# Shaping a minibinder for retinoschisin

A tryptophan on a loop of retinoschisin sits at the centre of the site studied here, among other aromatic rings and several charged side chains. The binder facing it has 66 residues and three helices.

Target sequence: MCVVFSFPECPYHKPLGFESGEVTPDQITCSNLDQYVGWYSSWTANKARLNSQGFGCAWLSKYQDSSQWLQIDLKEVKVISGILTQGRCDIDEWMTKYSVQYRTDENLNWIYYKDQTGNNRVFYGNSDRTSTVQNLLRPPIISRFIRLIPLGWHVRIAIRMELLECVSKCA

Starting binder: QEEFSAPFLRDAQFAFSIMTDKNMSKKLKKNFLQGIEETLDGADFTELEKKFKKIAIEMFKKILSQ

All structures and binding effects described here are computed, not measured. Each step mutates the template, meaning the best design so far, and is judged against it.

## 1. Asp11→Arg

The binder's Asp11, in helix 1, rests against target Trp39 and forms salt bridges with target Arg88 and Arg156. Is binding lower or higher after Asp11→Arg?

Result: Far lower, by prediction, so the template stays. No reliable bound arrangement emerges. A positive charge between two target arginines probably turns attraction into repulsion.

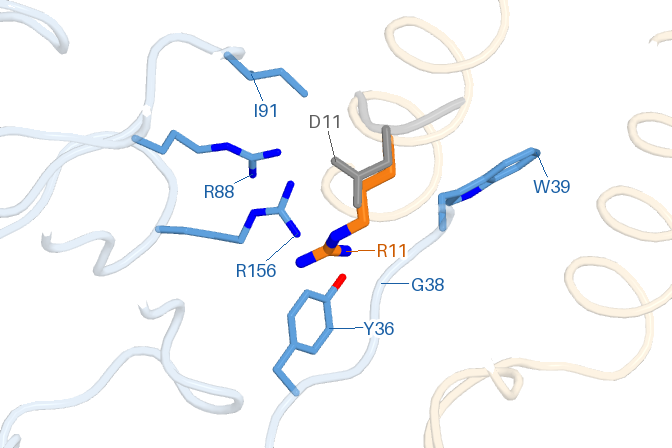
Asp11→Arg laid onto the template's pose, with the old side chain gray, the new one orange and target residues, including Trp39, Arg88 and Arg156, blue. Throughout, dashed lines are the polar contacts of just the one model drawn; some don't hold up in repeat predictions, and the text doesn't count them.

## 2. Phe32→Tyr and Lys53→Gln

Binder Phe32, in helix 2, lies against target Tyr40 and Phe55. Lys53, in helix 3, contacts target Trp39 and hydrogen-bonds to its backbone. Would Phe32→Tyr with Lys53→Gln hurt binding?

Result: Yes, it is predicted to hurt badly, and both mutations are dropped. The binder cannot be placed with confidence. A buried hydroxyl or a lost backbone hydrogen bond could be responsible, but this step cannot separate them.

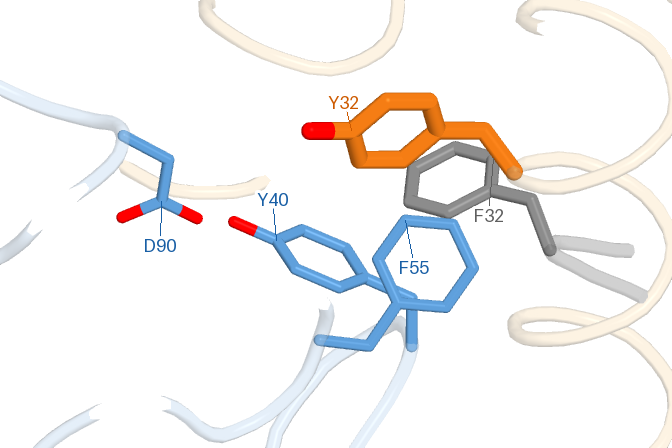
Phe32→Tyr beside target Tyr40, Phe55 and Asp90.

## 3. Ala56→Ile

Ala56, in the binder's helix 3, touches target Trp39. Does Ala56→Ile weaken or strengthen the association?

Result: It weakens the modelled association, and alanine stays. Isoleucine still meets Trp39, but binder Phe52 loses that ring and binder Leu28 loses target Phe55. The extra bulk seems to shift the surrounding helices.

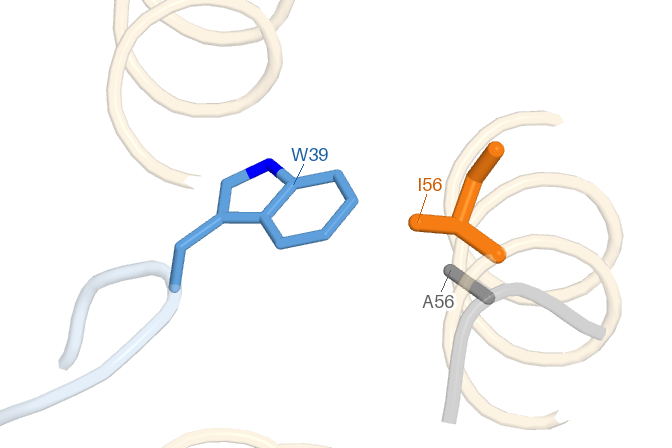
Ala56→Ile next to target Trp39.

## 4. Ala15→Phe

Binder Ala15 meets target Trp39 from helix 1. Will the target be bound less tightly after Ala15→Phe?

Result: Yes, much less tightly in the prediction, so the template is unchanged. No dependable complex is found. A phenyl ring is probably too large to share this space with the tryptophan.

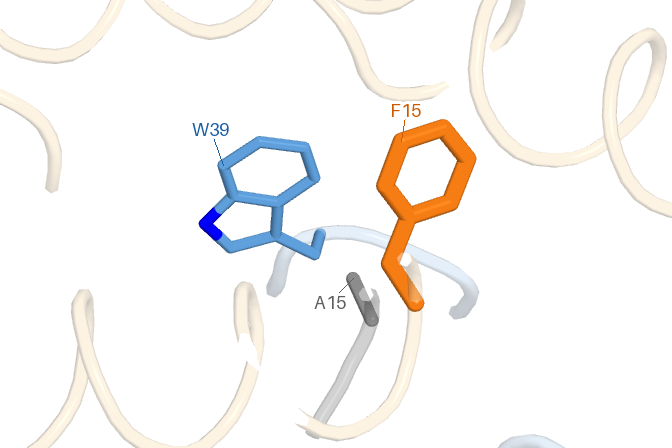
Ala15→Phe with target Trp39.

## 5. Phe14→Trp and Phe60→Val

Binder Phe14, in helix 1, nestles among target Tyr40, Phe55, Asp90 and Ile91. Phe60, in helix 3, only grazes target Trp39. Is binding lower or higher after Phe14→Trp with Phe60→Val?

Result: Predicted binding is far lower, and neither mutation is kept. The binder's placement becomes uncertain. Tryptophan may overfill its niche, or valine may leave a gap in the binder's core; neither effect is isolated.

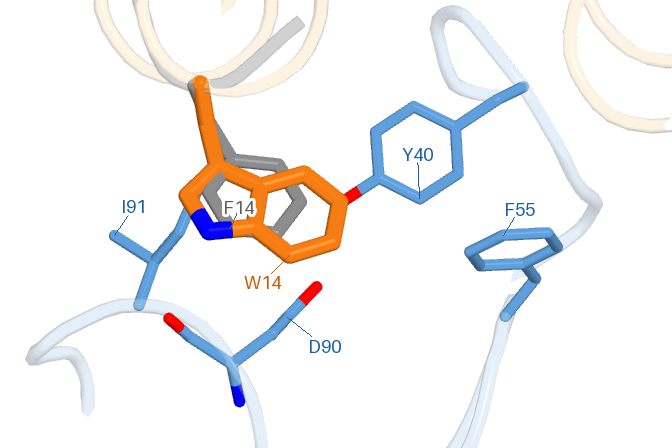
Phe14→Trp among target Tyr40, Phe55, Asp90 and Ile91.

## 6. Asp11→Glu

The template's Asp11 touches target Trp39 and pairs with target Arg88 and Arg156. Would Asp11→Glu hurt how the binder sticks?

Result: No, it is predicted to help, and this variant becomes the template. Glu11 keeps those contacts, adds packing against target Tyr36 and Tyr40, and hydrogen-bonds to Tyr36 and the Trp39 backbone. Binder Arg10 loses a hydrogen bond to the backbone of target Asp92. The extra methylene apparently lets the same charge reach more partners.

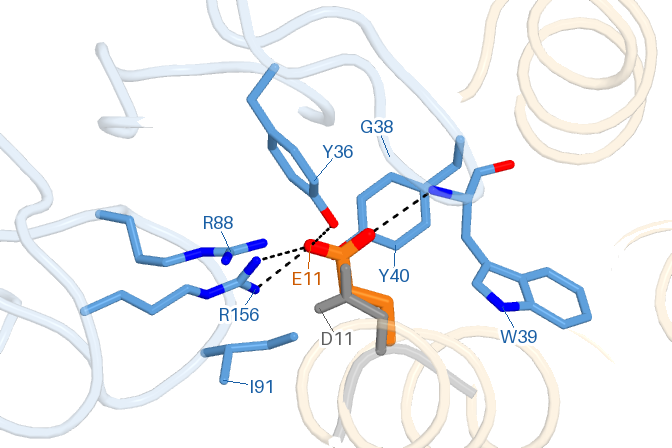
Asp11→Glu with target Tyr36, Trp39, Tyr40, Arg88 and Arg156.

## 7. Phe8→Asp

Binder Phe8, in helix 1, leans on target Trp39 and hydrogen-bonds to it through its own backbone. Does Phe8→Asp weaken or strengthen the association?

Result: It is expected to weaken it, so phenylalanine remains. Asp8 only brushes target Tyr36 and Trp39, and binder Phe45 loses contact with target Gly38. A short, charged side chain is probably poor cover for the tryptophan ring.

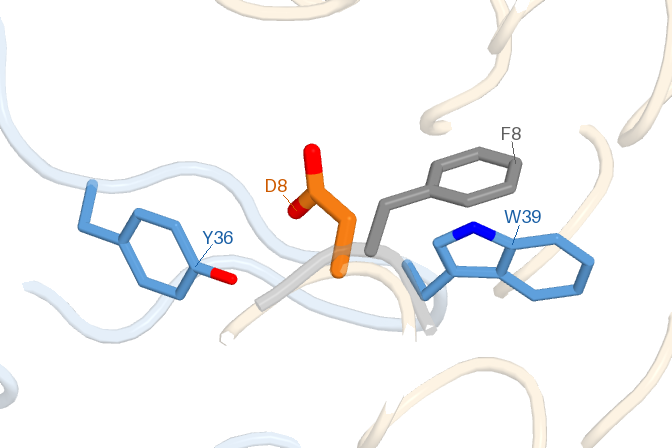
Phe8→Asp near target Tyr36 and Trp39.

## 8. Pro7→Asp

In the template, Pro7 of helix 1 makes only glancing contact with target Tyr36 and Arg156. Will the target be bound less tightly after Pro7→Asp?

Result: No, more tightly, as modelled, and Asp7 joins Glu11 in the template. It lies against Arg156 and forms a salt bridge with it. That pairing seems to outweigh the costs: binder Arg10 now sits near the like-charged Arg156, and packing is lost between Glu11 and target Tyr40 and between binder Asp44 and target Lys62.

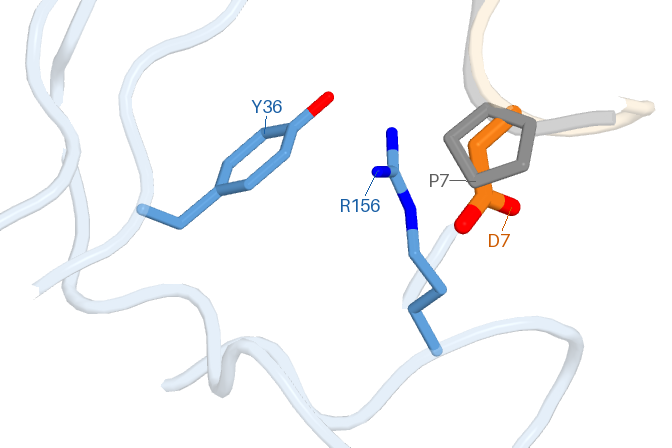
Pro7→Asp beside target Tyr36 and Arg156.

## 9. Asp7→Trp

Binder Asp7 engages target Arg156 through both packing and charge. Is binding lower or higher after Asp7→Trp?

Result: Lower, by prediction, and Asp7 stays. Trp7 rests on target Tyr36 instead, while binder Glu11 regains a salt bridge to target Arg88 that the template lacks. Neither appears to make up for the lost pairing with Arg156.

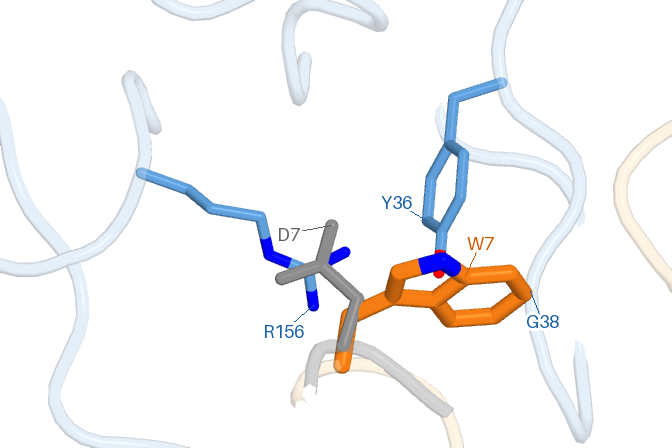
Asp7→Trp with target Tyr36, Gly38 and Arg156.

## 10. Leu28→Phe and Lys53→Arg

Binder Leu28, in helix 2, touches target Phe55, while binder Lys53 lies along target Trp39 and hydrogen-bonds to its backbone. Would Leu28→Phe with Lys53→Arg hurt binding?

Result: Yes, a large loss is predicted, and the template stands. Both new residues keep the contacts of the old ones, so the contacts do not explain the loss, and neither mutation can be singled out.

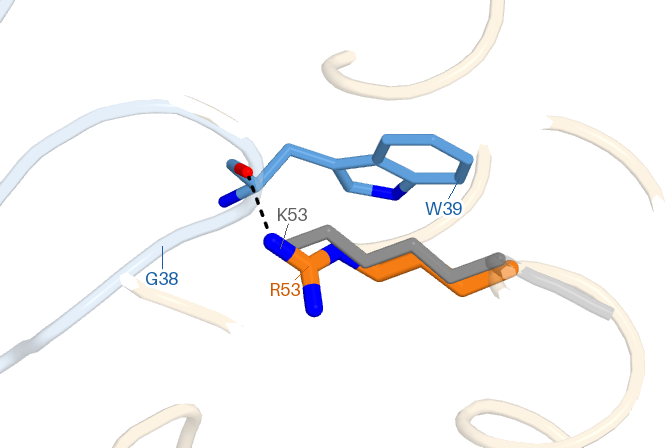
Lys53→Arg beside target Gly38 and Trp39.

## 11. Phe52→Lys and Lys53→Arg

These neighbours in the binder's helix 3 both contact target Trp39, with Lys53 also bonding to its backbone. Does the variant with Phe52→Lys and Lys53→Arg weaken or strengthen the association?

Result: It greatly weakens the computed association and is set aside. Arg53 preserves the lysine's contacts, but Lys52 finds no lasting partner on the target, and binder Ile36 loses Trp39. A charge may disrupt the nonpolar lining around that ring, although Arg53, shared with the previous step, could also be responsible.

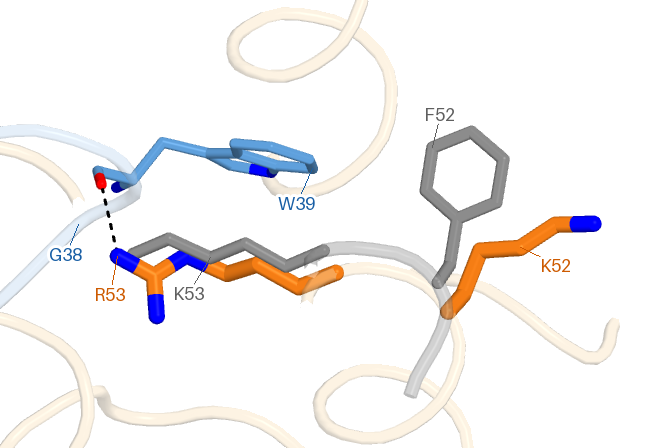
Phe52→Lys and Lys53→Arg near target Gly38 and Trp39.

## 12. Asp44→Leu

Asp44, in a binder loop, touches target Tyr36, hydrogen-bonds to the backbone of target Val37 and forms a salt bridge with target Lys62. Will the target be bound less tightly after Asp44→Leu?

Result: Yes, less tightly in the prediction, so aspartate is retained. Leucine sits against Tyr36 and Lys62, but its side chain can make neither polar interaction, which likely explains the decline.

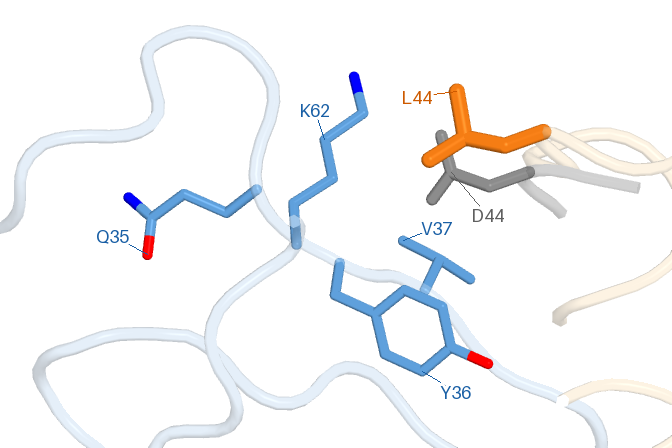
Asp44→Leu with target Gln35, Tyr36, Val37 and Lys62.

## 13. Phe32→Leu

Binder Phe32 contacts target Tyr40 and Phe55. Is binding lower or higher after Phe32→Leu?

Result: Neither; predicted binding is essentially the same, and the template keeps Phe32. Leucine reaches both target residues, suggesting that nonpolar bulk is enough here even without a ring.

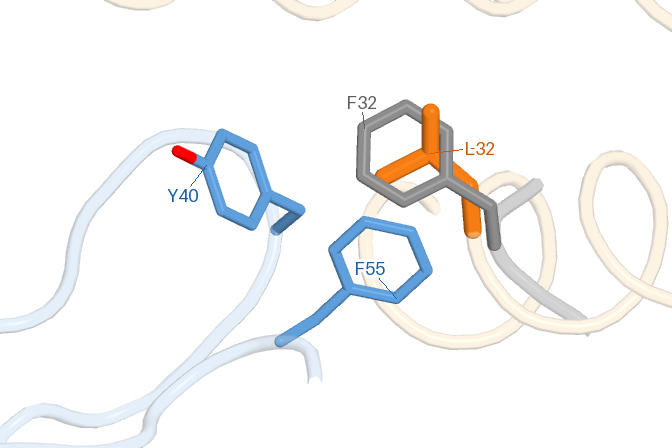
Phe32→Leu beside target Tyr40 and Phe55.

## 14. Phe60→Met

Binder Phe60 is only just within reach of target Trp39. Would Phe60→Met hurt how the binder sticks?

Result: No, no real effect is expected, and the template is unchanged. Methionine is just as marginal a partner for Trp39. This peripheral position seems able to accept another large nonpolar side chain.

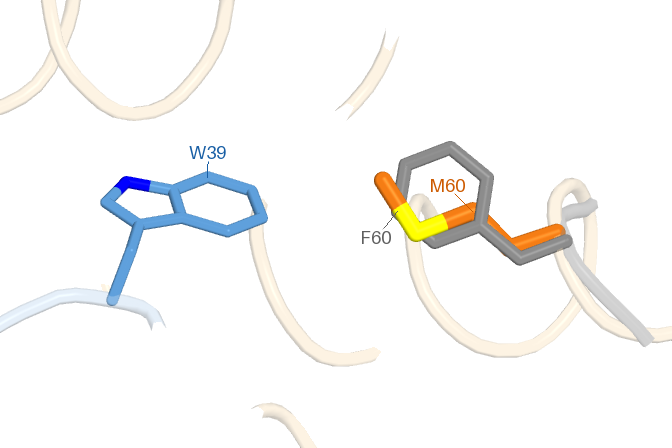
Phe60→Met near target Trp39.

## 15. Glu11→Trp and Asp44→Val

Binder Glu11 makes packing contacts and hydrogen bonds with target Tyr36 and Trp39, and pairs with target Arg156. Binder Asp44 engages target Tyr36, Val37 and Lys62. Does Glu11→Trp with Asp44→Val weaken or strengthen the association?

Result: It weakens it sharply, by prediction, and both acids stay. No trustworthy binding arrangement results. Losing both sets of polar interactions is a plausible cause, perhaps worsened by tryptophan's size, though each mutation's share is unknown.

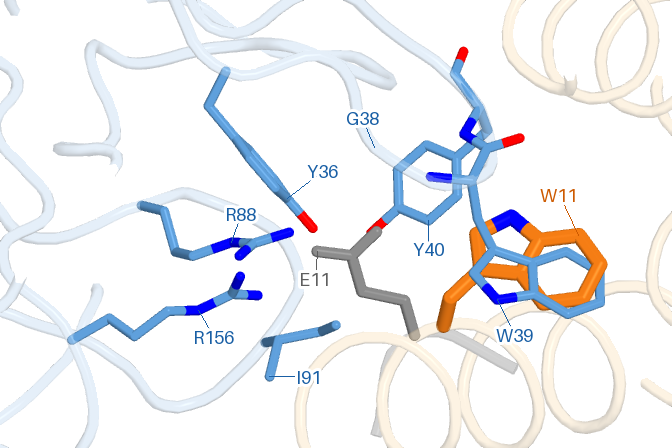
Glu11→Trp laid onto the template's pose, with target Tyr36, Trp39, Tyr40, Arg88 and Arg156.

## 16. Ala15→Val and Gly35→Arg

Binder Ala15 touches target Trp39, while Gly35, in helix 2, scarcely reaches target Trp39 and Tyr40. Will the target be bound less tightly after Ala15→Val with Gly35→Arg?

Result: No, tighter binding is predicted, and both mutations enter the template. Val15 contacts Trp39 and Tyr40. Arg35 lies against target Phe55 and hydrogen-bonds to the backbones of Tyr40 and Phe55, though it approaches the positive target Lys47. Binder Thr39 gains contact with Tyr40 and loses its hydrogen bond to the backbone of target Gly38. Valine may fill a space too small for phenylalanine while arginine adds anchoring, but neither can be credited alone.

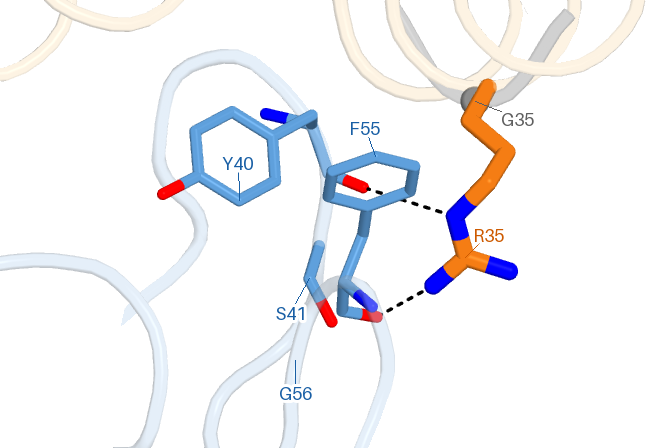
Gly35→Arg with target Tyr40, Ser41, Phe55 and Gly56.

## What this target wants

The best design carries Pro7→Asp, Asp11→Glu, Ala15→Val and Gly35→Arg. It is predicted to bind far better than the starting binder, and its interface is modelled with confidence.

Final binder: QEEFSADFLREAQFVFSIMTDKNMSKKLKKNFLQRIEETLDGADFTELEKKFKKIAIEMFKKILSQ

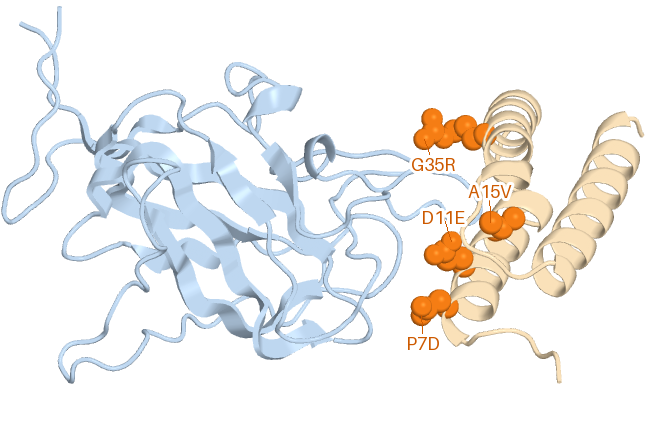
The whole final complex, with the target pale blue, the binder pale orange and the side chains that differ from the start as orange spheres.

The predictions favor a snug, largely nonpolar enclosure for target Trp39, built from binder Phe8, Ala12, Val15, Ile36, Phe45, Phe52 and Ala56, with binder Thr39 and Lys53 bonding to its backbone. Positions 15 and 56 suit small side chains. Nearby, target Tyr40 and Phe55 are covered by binder Phe14 and by phenylalanine or leucine at position 32. Binder Arg35 adds hydrogen bonds to the target backbone there and is favored in combination with Val15.

Around this core, the predictions favor acids facing the target's positive charges: binder Asp7 and Glu11 for target Arg156, and binder Asp44 for target Lys62. At position 11, the longer acid does better.

In the binder, they argue against arginine at 11, nonpolar replacements for these acids, aspartate at 8, phenylalanine at 15 and isoleucine at 56. Changes to Phe14, Leu28, Phe52 and Lys53 also call for caution, although their large predicted losses come only from paired mutations.